# Mutating a minibinder against a NarL/FixJ response regulator

The target is a NarL/FixJ family DNA-binding response regulator from Hymenobacter.

Target sequence: MNSLNLAIVEDDPEVRWLLSDYLHRQPGLNVVMVCESAEHFLAELPDALPPHVVLLDLGLPGLSGLEALPLIKQRLPKADVIVQTVFEDPDRIYLALSRGASGYLLKSTPLAQMQQAISDVARGGSSLSPSVARRVLSHFKPGTSHHPAGLSSREQQVFEGLIDGLADKEIAQRLGLGLETVHTHVKNVYHKLRVSGRIELLSRAARGQL

Starting binder: MTEEDLFPLFEALGRAAYDIVEANGGLSEDEQSAVVNAAMSVFVAATKPFLPEERRRERRRRGRRQ

The predicted pose of the binder on its target:
Amino acid sequence: MNSLNLAIVEDDPEVRWLLSDYLHRQPGLNVVMVCESAEHFLAELPDALPPHVVLLDLGLPGLSGLEALPLIKQRLPKADVIVQTVFEDPDRIYLALSRGASGYLLKSTPLAQMQQAISDVARGGSSLSPSVARRVLSHFKPGTSHHPAGLSSREQQVFEGLIDGLADKEIAQRLGLGLETVHTHVKNVYHKLRVSGRIELLSRAARGQL
Amino acid sequence: MTEEDLFPLFEALGRAAYDIVEANGGLSEDEQSAVVNAAMSVFVAATKPFLPEERRRERRRRGRRQ
Repeated sequence: MNSLNLAIVEDDPEVRWLLSDYLHRQPGLNVVMVCESAEHFLAELPDALPPHVVLLDLGLPGLSGLEALPLIKQRLPKADVIVQTVFEDPDRIYLALSRGASGYLLKSTPLAQMQQAISDVARGGSSLSPSVARRVLSHFKPGTSHHPAGLSSREQQVFEGLIDGLADKEIAQRLGLGLETVHTHVKNVYHKLRVSGRIELLSRAARGQL
Repeated sequence: MTEEDLFPLFEALGRAAYDIVEANGGLSEDEQSAVVNAAMSVFVAATKPFLPEERRRERRRRGRRQ
């Protein structure tokens, strides 16, 4: 087996050092980059050995991990990106995978499991930690209603405005909210109803499929 | 293809993983995770042709081949 070149992109200095120290000592791994931000990682790529695997934190300052992911895949289309994060919600899992991530791990994942995940994605698989896998299973359990039981009181009011065909600004006026507050609620409504946007929401509503 | 176009596939694979786990009572947590990871490996493989950077690089490779 050839050595795998690994890059670590993590802003927390304690987590960054822990990952680097552990993974650098593992047989078959070669830590070629350790970066505190996605911007730094992208800037340093021309001067480093190309990584085969990138361990990417989603909670980065500046360019977030989800924003960086397509840029990383553009620069390194053959590299596998494993997301490491505190977030376990299904929308972030979907977005990471759809933007080219090969794995999704929680930061609580034991270091030996992270090593195994690196090996698994290098062999062409995906690697979701057991807790992330449980979250996926529970999210897709039949009979779980995302509406109305999943919407907060304010989100229900925003949903009703969307169904009525109001623009976000009109919803803001109806509810006496700032426009940015309404944008946040609209995003949460789309998330909780598992729709991608207004067109899908209205289409499903017209067909009685909410 | 956009992120929105891929969501129905993600849902179908996630529901399939749930159905497999439910139909096979007694699977350990590791076995359940393996089912989910197999399904998500299919999702990951299906996204690759639709990543804009992968398509541009594939076109450049084909353009250089005789």

All structures and binding outcomes here are computed predictions, with no measurements behind them.

## The surface around target Tyr94, Ser98 and Ser126

Binder Thr47, in helix 2, only grazes target Leu97 and Ser98. What happens on mutating Thr47 to Val?

Result: The variant is a better predicted binder and becomes the baseline, the design on which further mutations are made. Val47 rests against target Ser98. Valine has threonine's shape with a methyl replacing the hydroxyl, so a nonpolar group probably suits this spot.

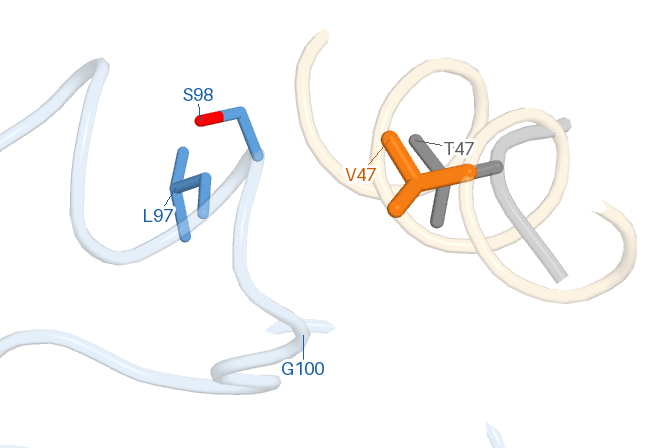
Thr47 to Val beside target Leu97, Ser98 and Gly100, with the old side chain gray, the new one orange and target residues blue. Dashes in these pictures mark polar contacts in a single prediction; some don't hold up in repeat predictions, and the text doesn't count them.

In helix 1, binder Glu3 makes a backbone hydrogen bond with target Tyr94, touches Leu95 and forms a salt bridge with Arg99. Binder Leu6 lies against target Tyr94 and Ser98, and binder Ala17 brushes target Leu137. How do Glu3 to Gln, Leu6 to His and Ala17 to Asp fare together?

Result: The modelled interface deteriorates sharply, and the baseline stays. The binder can no longer be placed reliably. Losing a salt bridge, making a greasy contact polar or putting a charge beside leucine could each be responsible.

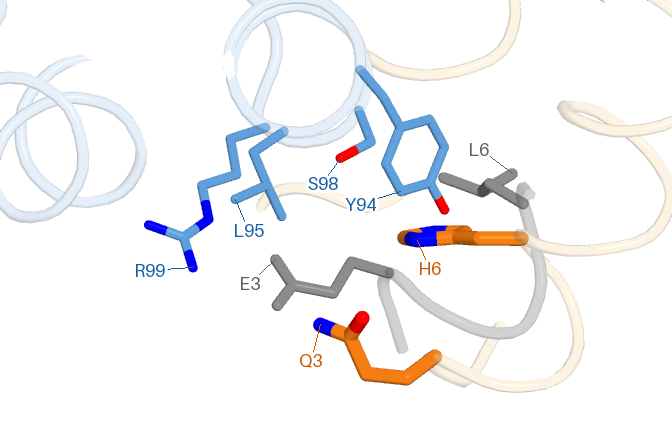
Glu3 to Gln and Leu6 to His, overlaid on the earlier pose, near target Tyr94, Leu95, Ser98 and Arg99.

Binder Val44 touches target Ser102. What does the extra carbon of Val44 to Ile do?

Result: Predicted binding is essentially unchanged, so valine remains. Ile44 also reaches target Leu97 and Ser126, but binder Leu6 leaves target Ser98 and binder Ser41 loses a backbone hydrogen bond to target Ser126. The gains and losses may cancel.

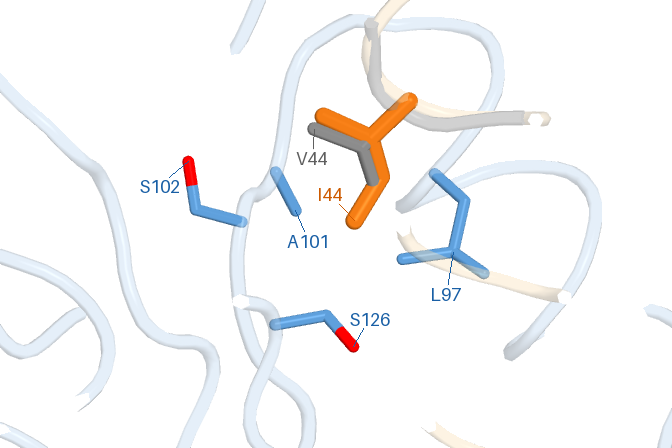
Val44 to Ile among target Leu97, Ala101, Ser102 and Ser126.

Binder Pro8 has no lasting target contact, whereas binder Asn37 hydrogen-bonds with target Ser126 and the Leu128 backbone, and leans on Leu128. With binder Val44 still against target Ser102, what follows from Pro8 to Tyr, Asn37 to Ser and Val44 to Glu?

Result: This is a poorer predicted binder and is set aside. Ser37 keeps only the bond to target Leu128. Glu44 hydrogen-bonds to target Ser102 and Ser126 but sits near the negative Asp80, and binder Glu3 loses its salt bridge. Charge repulsion plausibly contributes, though no mutation is isolated.

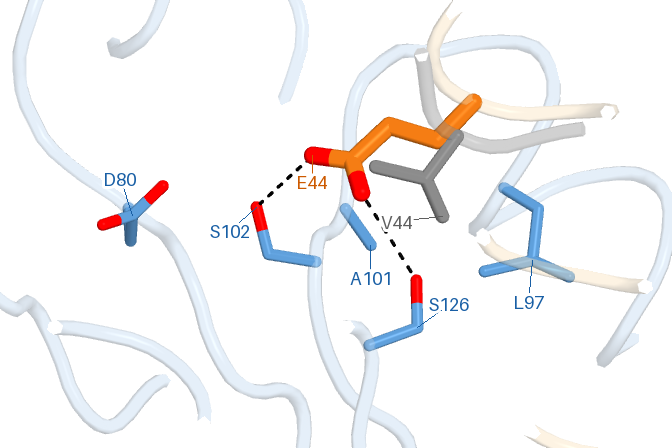
Val44 to Glu near target Asp80, Leu97, Ser102 and Ser126.

Binder Glu11 lies on target Phe140, binder Asn37 bonds with the target's Ser126–Leu128 loop, and binder Val47 meets target Ser98. What about Glu11 to Lys, Asn37 to Tyr and Val47 to Ile?

Result: A far poorer predicted binder emerges, and the baseline holds. There is no dependable pose to inspect. Tyrosine may be too bulky for asparagine's place on the loop, but the other mutations could matter too.

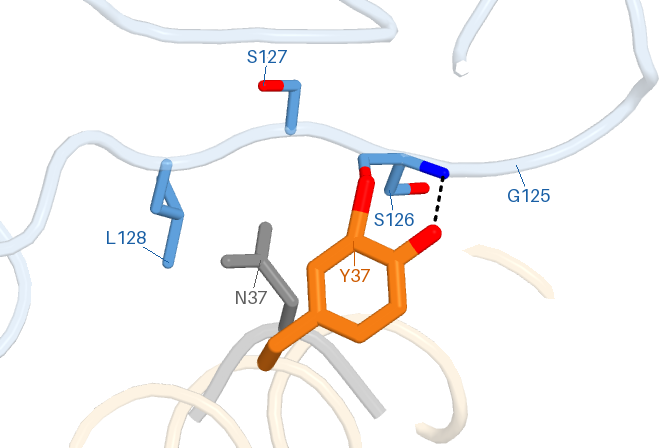
Asn37 to Tyr beside target Gly125, Ser126, Ser127 and Leu128.

Binder Phe43 sits against target Tyr94, Leu97 and Ser98. How does the interface respond to Phe43 to Asp?

Result: The modelled interface deteriorates severely, so phenylalanine stays. No trustworthy binding arrangement remains. A short, charged side chain presumably cannot cover this largely hydrophobic patch, and burying it would strip away its water.

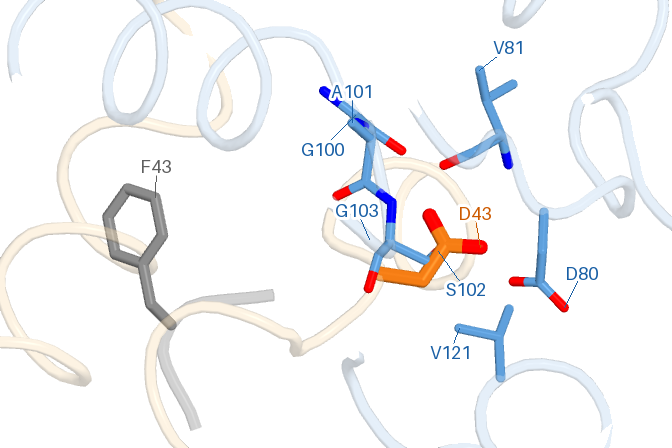
Phe43 to Asp, overlaid on the earlier pose, with target residues including Asp80, Gly100, Ala101 and Ser102.

Binder Glu4 touches target His191, while binder Phe7 meets target Tyr94 through packing and a backbone hydrogen bond. Binder Phe43 covers the patch just described. What comes of Glu4 to Asp, Phe7 to Ile and Phe43 to Leu?

Result: The modelled interface holds about level, and the mutations are not kept. Asp4 skims target Tyr94, Ile7 preserves the old contacts, and Leu43 touches only target Leu97. Binder Ser41 loses some bonding to target Ser126. Since leucine is tolerated here and aspartate is not, position 43 seems to need hydrophobicity more than a ring.

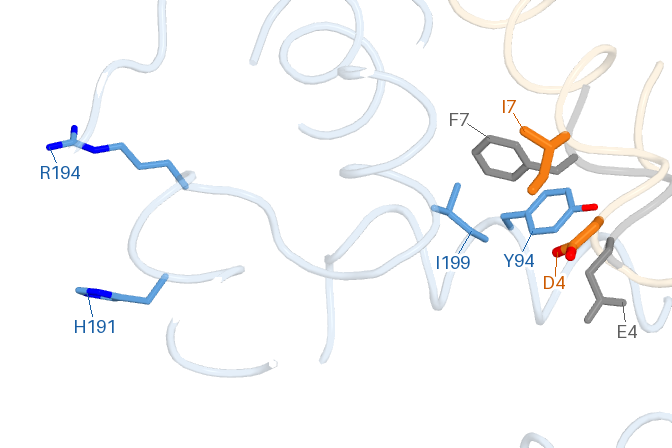
Phe7 to Ile and Glu4 to Asp with target Tyr94, His191, Arg194 and Ile199.

Binder Ser41 hydrogen-bonds with both the backbone and side chain of target Ser126. What is the effect of Ser41 to Asn?

Result: The variant is a comparable predicted binder, and serine is retained. Asn41 keeps those bonds and adds packing against target Gly125 and Ser126. Either small polar residue apparently serves.

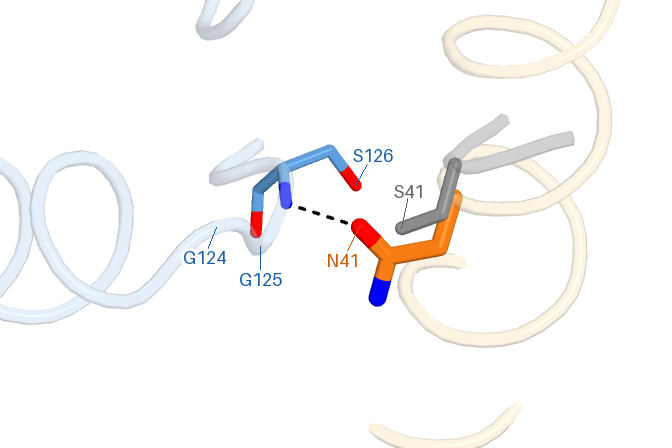
Ser41 to Asn next to target Gly124, Gly125 and Ser126.

## The start of binder helix 1 and the target's loops

Binder Glu4 rests on target His191. What if its charge is reversed by Glu4 to Lys?

Result: The modelled interface improves, giving a new baseline. Lys4 only grazes target Tyr94, but the binder shifts. Its Leu6 gains a backbone hydrogen bond with target Tyr94 while leaving Ser98, its Phe10 reaches target Ile93, and its Glu3 loses its bonds to target Tyr94 and Arg99. The benefit may come from this repositioning.

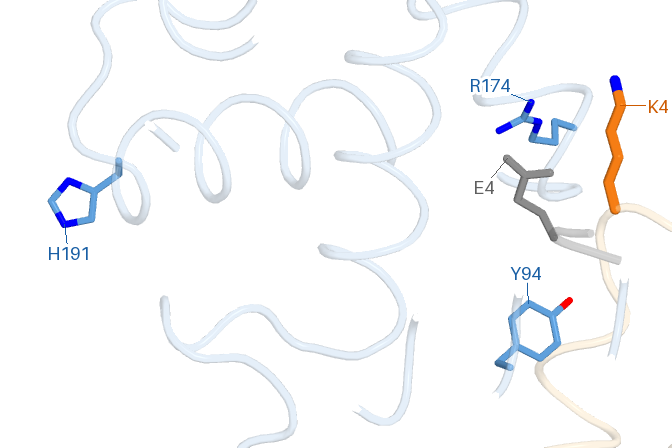
Glu4 to Lys with target Tyr94, Arg174 and His191.

Binder Lys4 now skims target Tyr94, binder Asn37 bonds with target Ser126 and Leu128, and binder Val42 has no regular partner. Where do Lys4 to Glu, Asn37 to Gln and Val42 to Glu lead?

Result: They give a better predicted binder, and all are carried forward, restoring Glu4. The pose moves again, with neither glutamate holding the target. Gln37 hydrogen-bonds to the backbones of target Ser126 and Leu128 and the Ser126 side chain, and touches Ser127. The longer amide may fit this loop well, though its share cannot be separated.

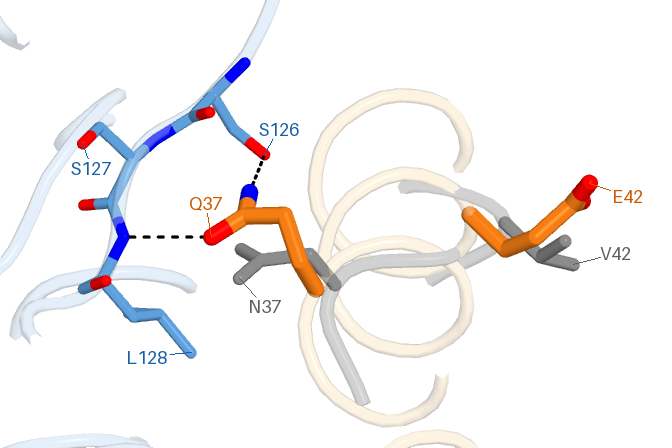
Asn37 to Gln and Val42 to Glu with target Ser126, Ser127 and Leu128, the old binder overlaid on the new pose.

In this baseline, binder Leu6 makes only glancing contact with target Tyr94 and Ser98. How does Leu6 to Ile compare?

Result: It is a much poorer predicted binder, so leucine remains. Ile6 settles against target Tyr94, and binder Leu51 regains contact with target Arg99. These contacts do not explain so large a loss.

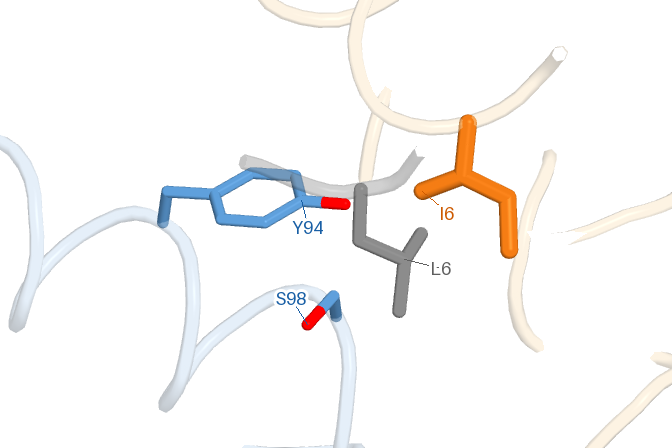
Leu6 to Ile beside target Tyr94 and Ser98.

Binder Asp5 makes no consistent contact with the target. What should we expect from Asp5 to Thr?

Result: The modelled interface deteriorates, and the mutation is dropped. Thr5 also lacks a partner, while binder Val44 gains contact with target Ser126. The cause might lie within the binder, since negative charge often stabilizes the start of a helix.

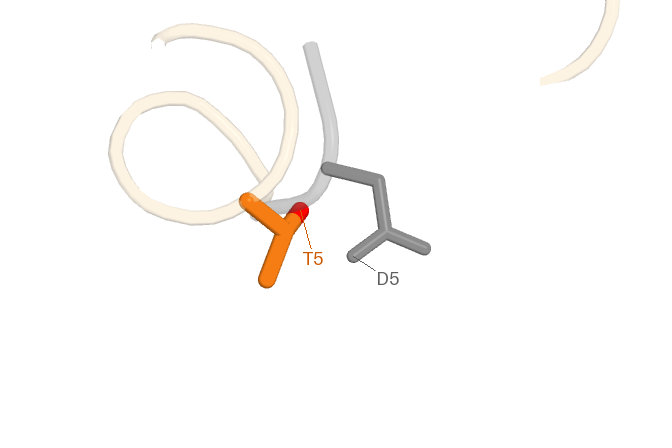
Asp5 to Thr, with the old binder overlaid on the new pose and no target residue near enough to draw.

## The interface rim and the helix around target Leu137

Binder Glu11 contacts target Phe140, binder Ala12 has no stable partner, and binder Leu51 touches target Gly100. What do Glu11 to Phe, Ala12 to Thr and Leu51 to Phe produce?

Result: The combination is a poorer predicted binder, leaving the baseline in place. Phe11 still meets target Phe140, Thr12 stays unengaged, and Phe51 spreads over target Lys73, Arg99 and Gly100. The binder moves, and its Pro52 loses target Gln74. The larger rings may nudge it into a less favorable position.

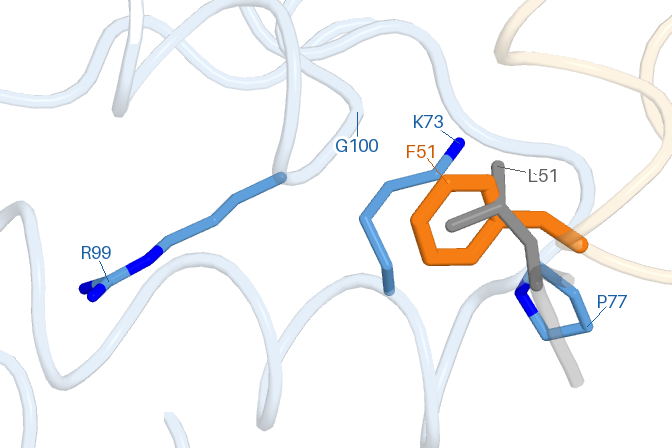
Leu51 to Phe near target Lys73, Pro77, Arg99 and Gly100.

Binder Pro8 sits within helix 1 without a persistent target contact. What happens with Pro8 to Asp?

Result: The modelled interface improves, and Asp8 joins the baseline. It has no steady partner either, but binder Glu4 gains a salt bridge with target Arg154, and binder Phe7 reaches target Ser153 and Arg154. Removing proline may relax the helix. The earlier variant containing Tyr8 is a poorer predicted binder, however, so either aspartate itself matters or the accompanying mutations mask the benefit.

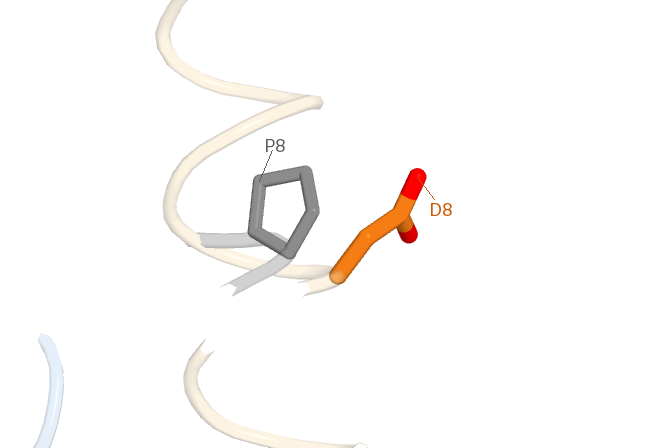
Pro8 to Asp, with the old binder overlaid on the new pose and no target residue within drawing range.

Binder Val36 nestles against target Ala133, Val136 and Leu137. Binder Pro49 has no lasting contact, and binder Pro52 touches target Gln74. How do Val36 to Met, Pro49 to Glu and Pro52 to Ala turn out?

Result: The variant is a better predicted binder and becomes the baseline. Met36 covers the same patch, while Glu49 and Ala52 make no regular contact. Binder Lys48 gains a salt bridge with target Asp80, and binder Ser33 and Gln37 reach target Pro130 and Ala133, respectively. Binder Leu6, Phe10 and Met40 lose some packing. A flexible hydrophobic side chain or a more regular helix could each explain the gain.

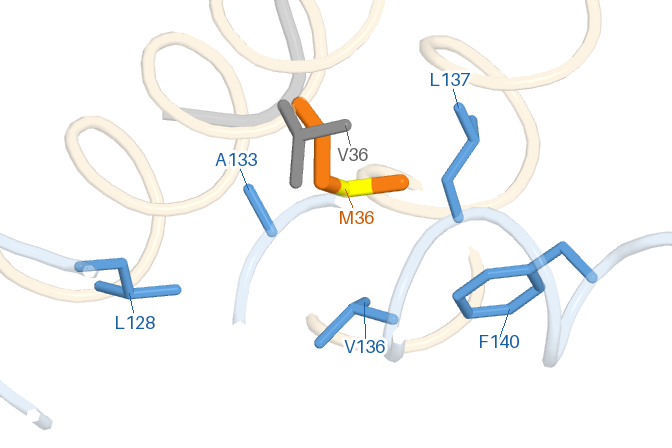
Val36 to Met among target Leu128, Ala133, Val136, Leu137 and Phe140.

## The whole interface

This last baseline is the best design overall and a far better predicted binder than the start. It carries Pro8 to Asp, Val36 to Met, Asn37 to Gln, Val42 to Glu, Thr47 to Val, Pro49 to Glu and Pro52 to Ala.

Final binder: MTEEDLFDLFEALGRAAYDIVEANGGLSEDEQSAVMQAAMSEFVAAVKEFLAEERRRERRRRGRRQ

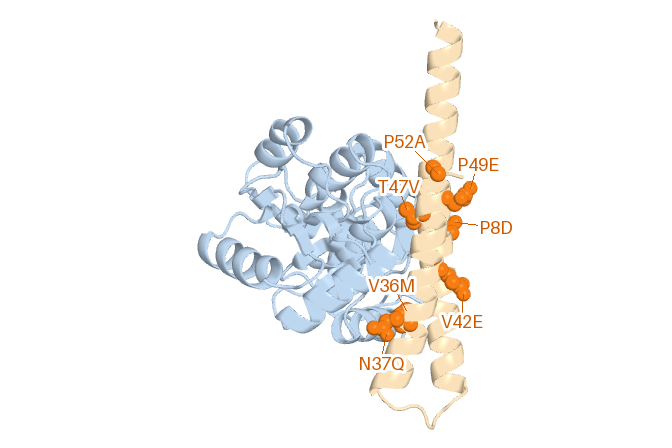
The final complex, with the target pale blue, the binder pale orange and side chains that differ from the start as orange spheres.

The predictions favor hydrophobic coverage of the target's exposed helices. Binder Phe7, Phe10, Phe43 and Val47 cover the patch formed by target Tyr94, Leu97 and Ser98. Binder Tyr18, Val21 and Met36 gather around target Leu137, with binder Met40 on target Leu128.

At the target's Ser126–Leu128 loop, they favor hydrogen bonding: an amide at binder position 37 and serine or asparagine at 41. At the edges, opposite charges pair binder Glu4 with target Arg154 and binder Lys48 with target Asp80. Aspartate is favored at binder positions 5 and 8, even without steady contact.

On the binder, the predictions argue against aspartate at 43, isoleucine at 6 and threonine at 5. Less certainly, because these come in combinations, they disfavor an acid at 44 near target Asp80, a bulky ring at 37, and prolines within helix 2.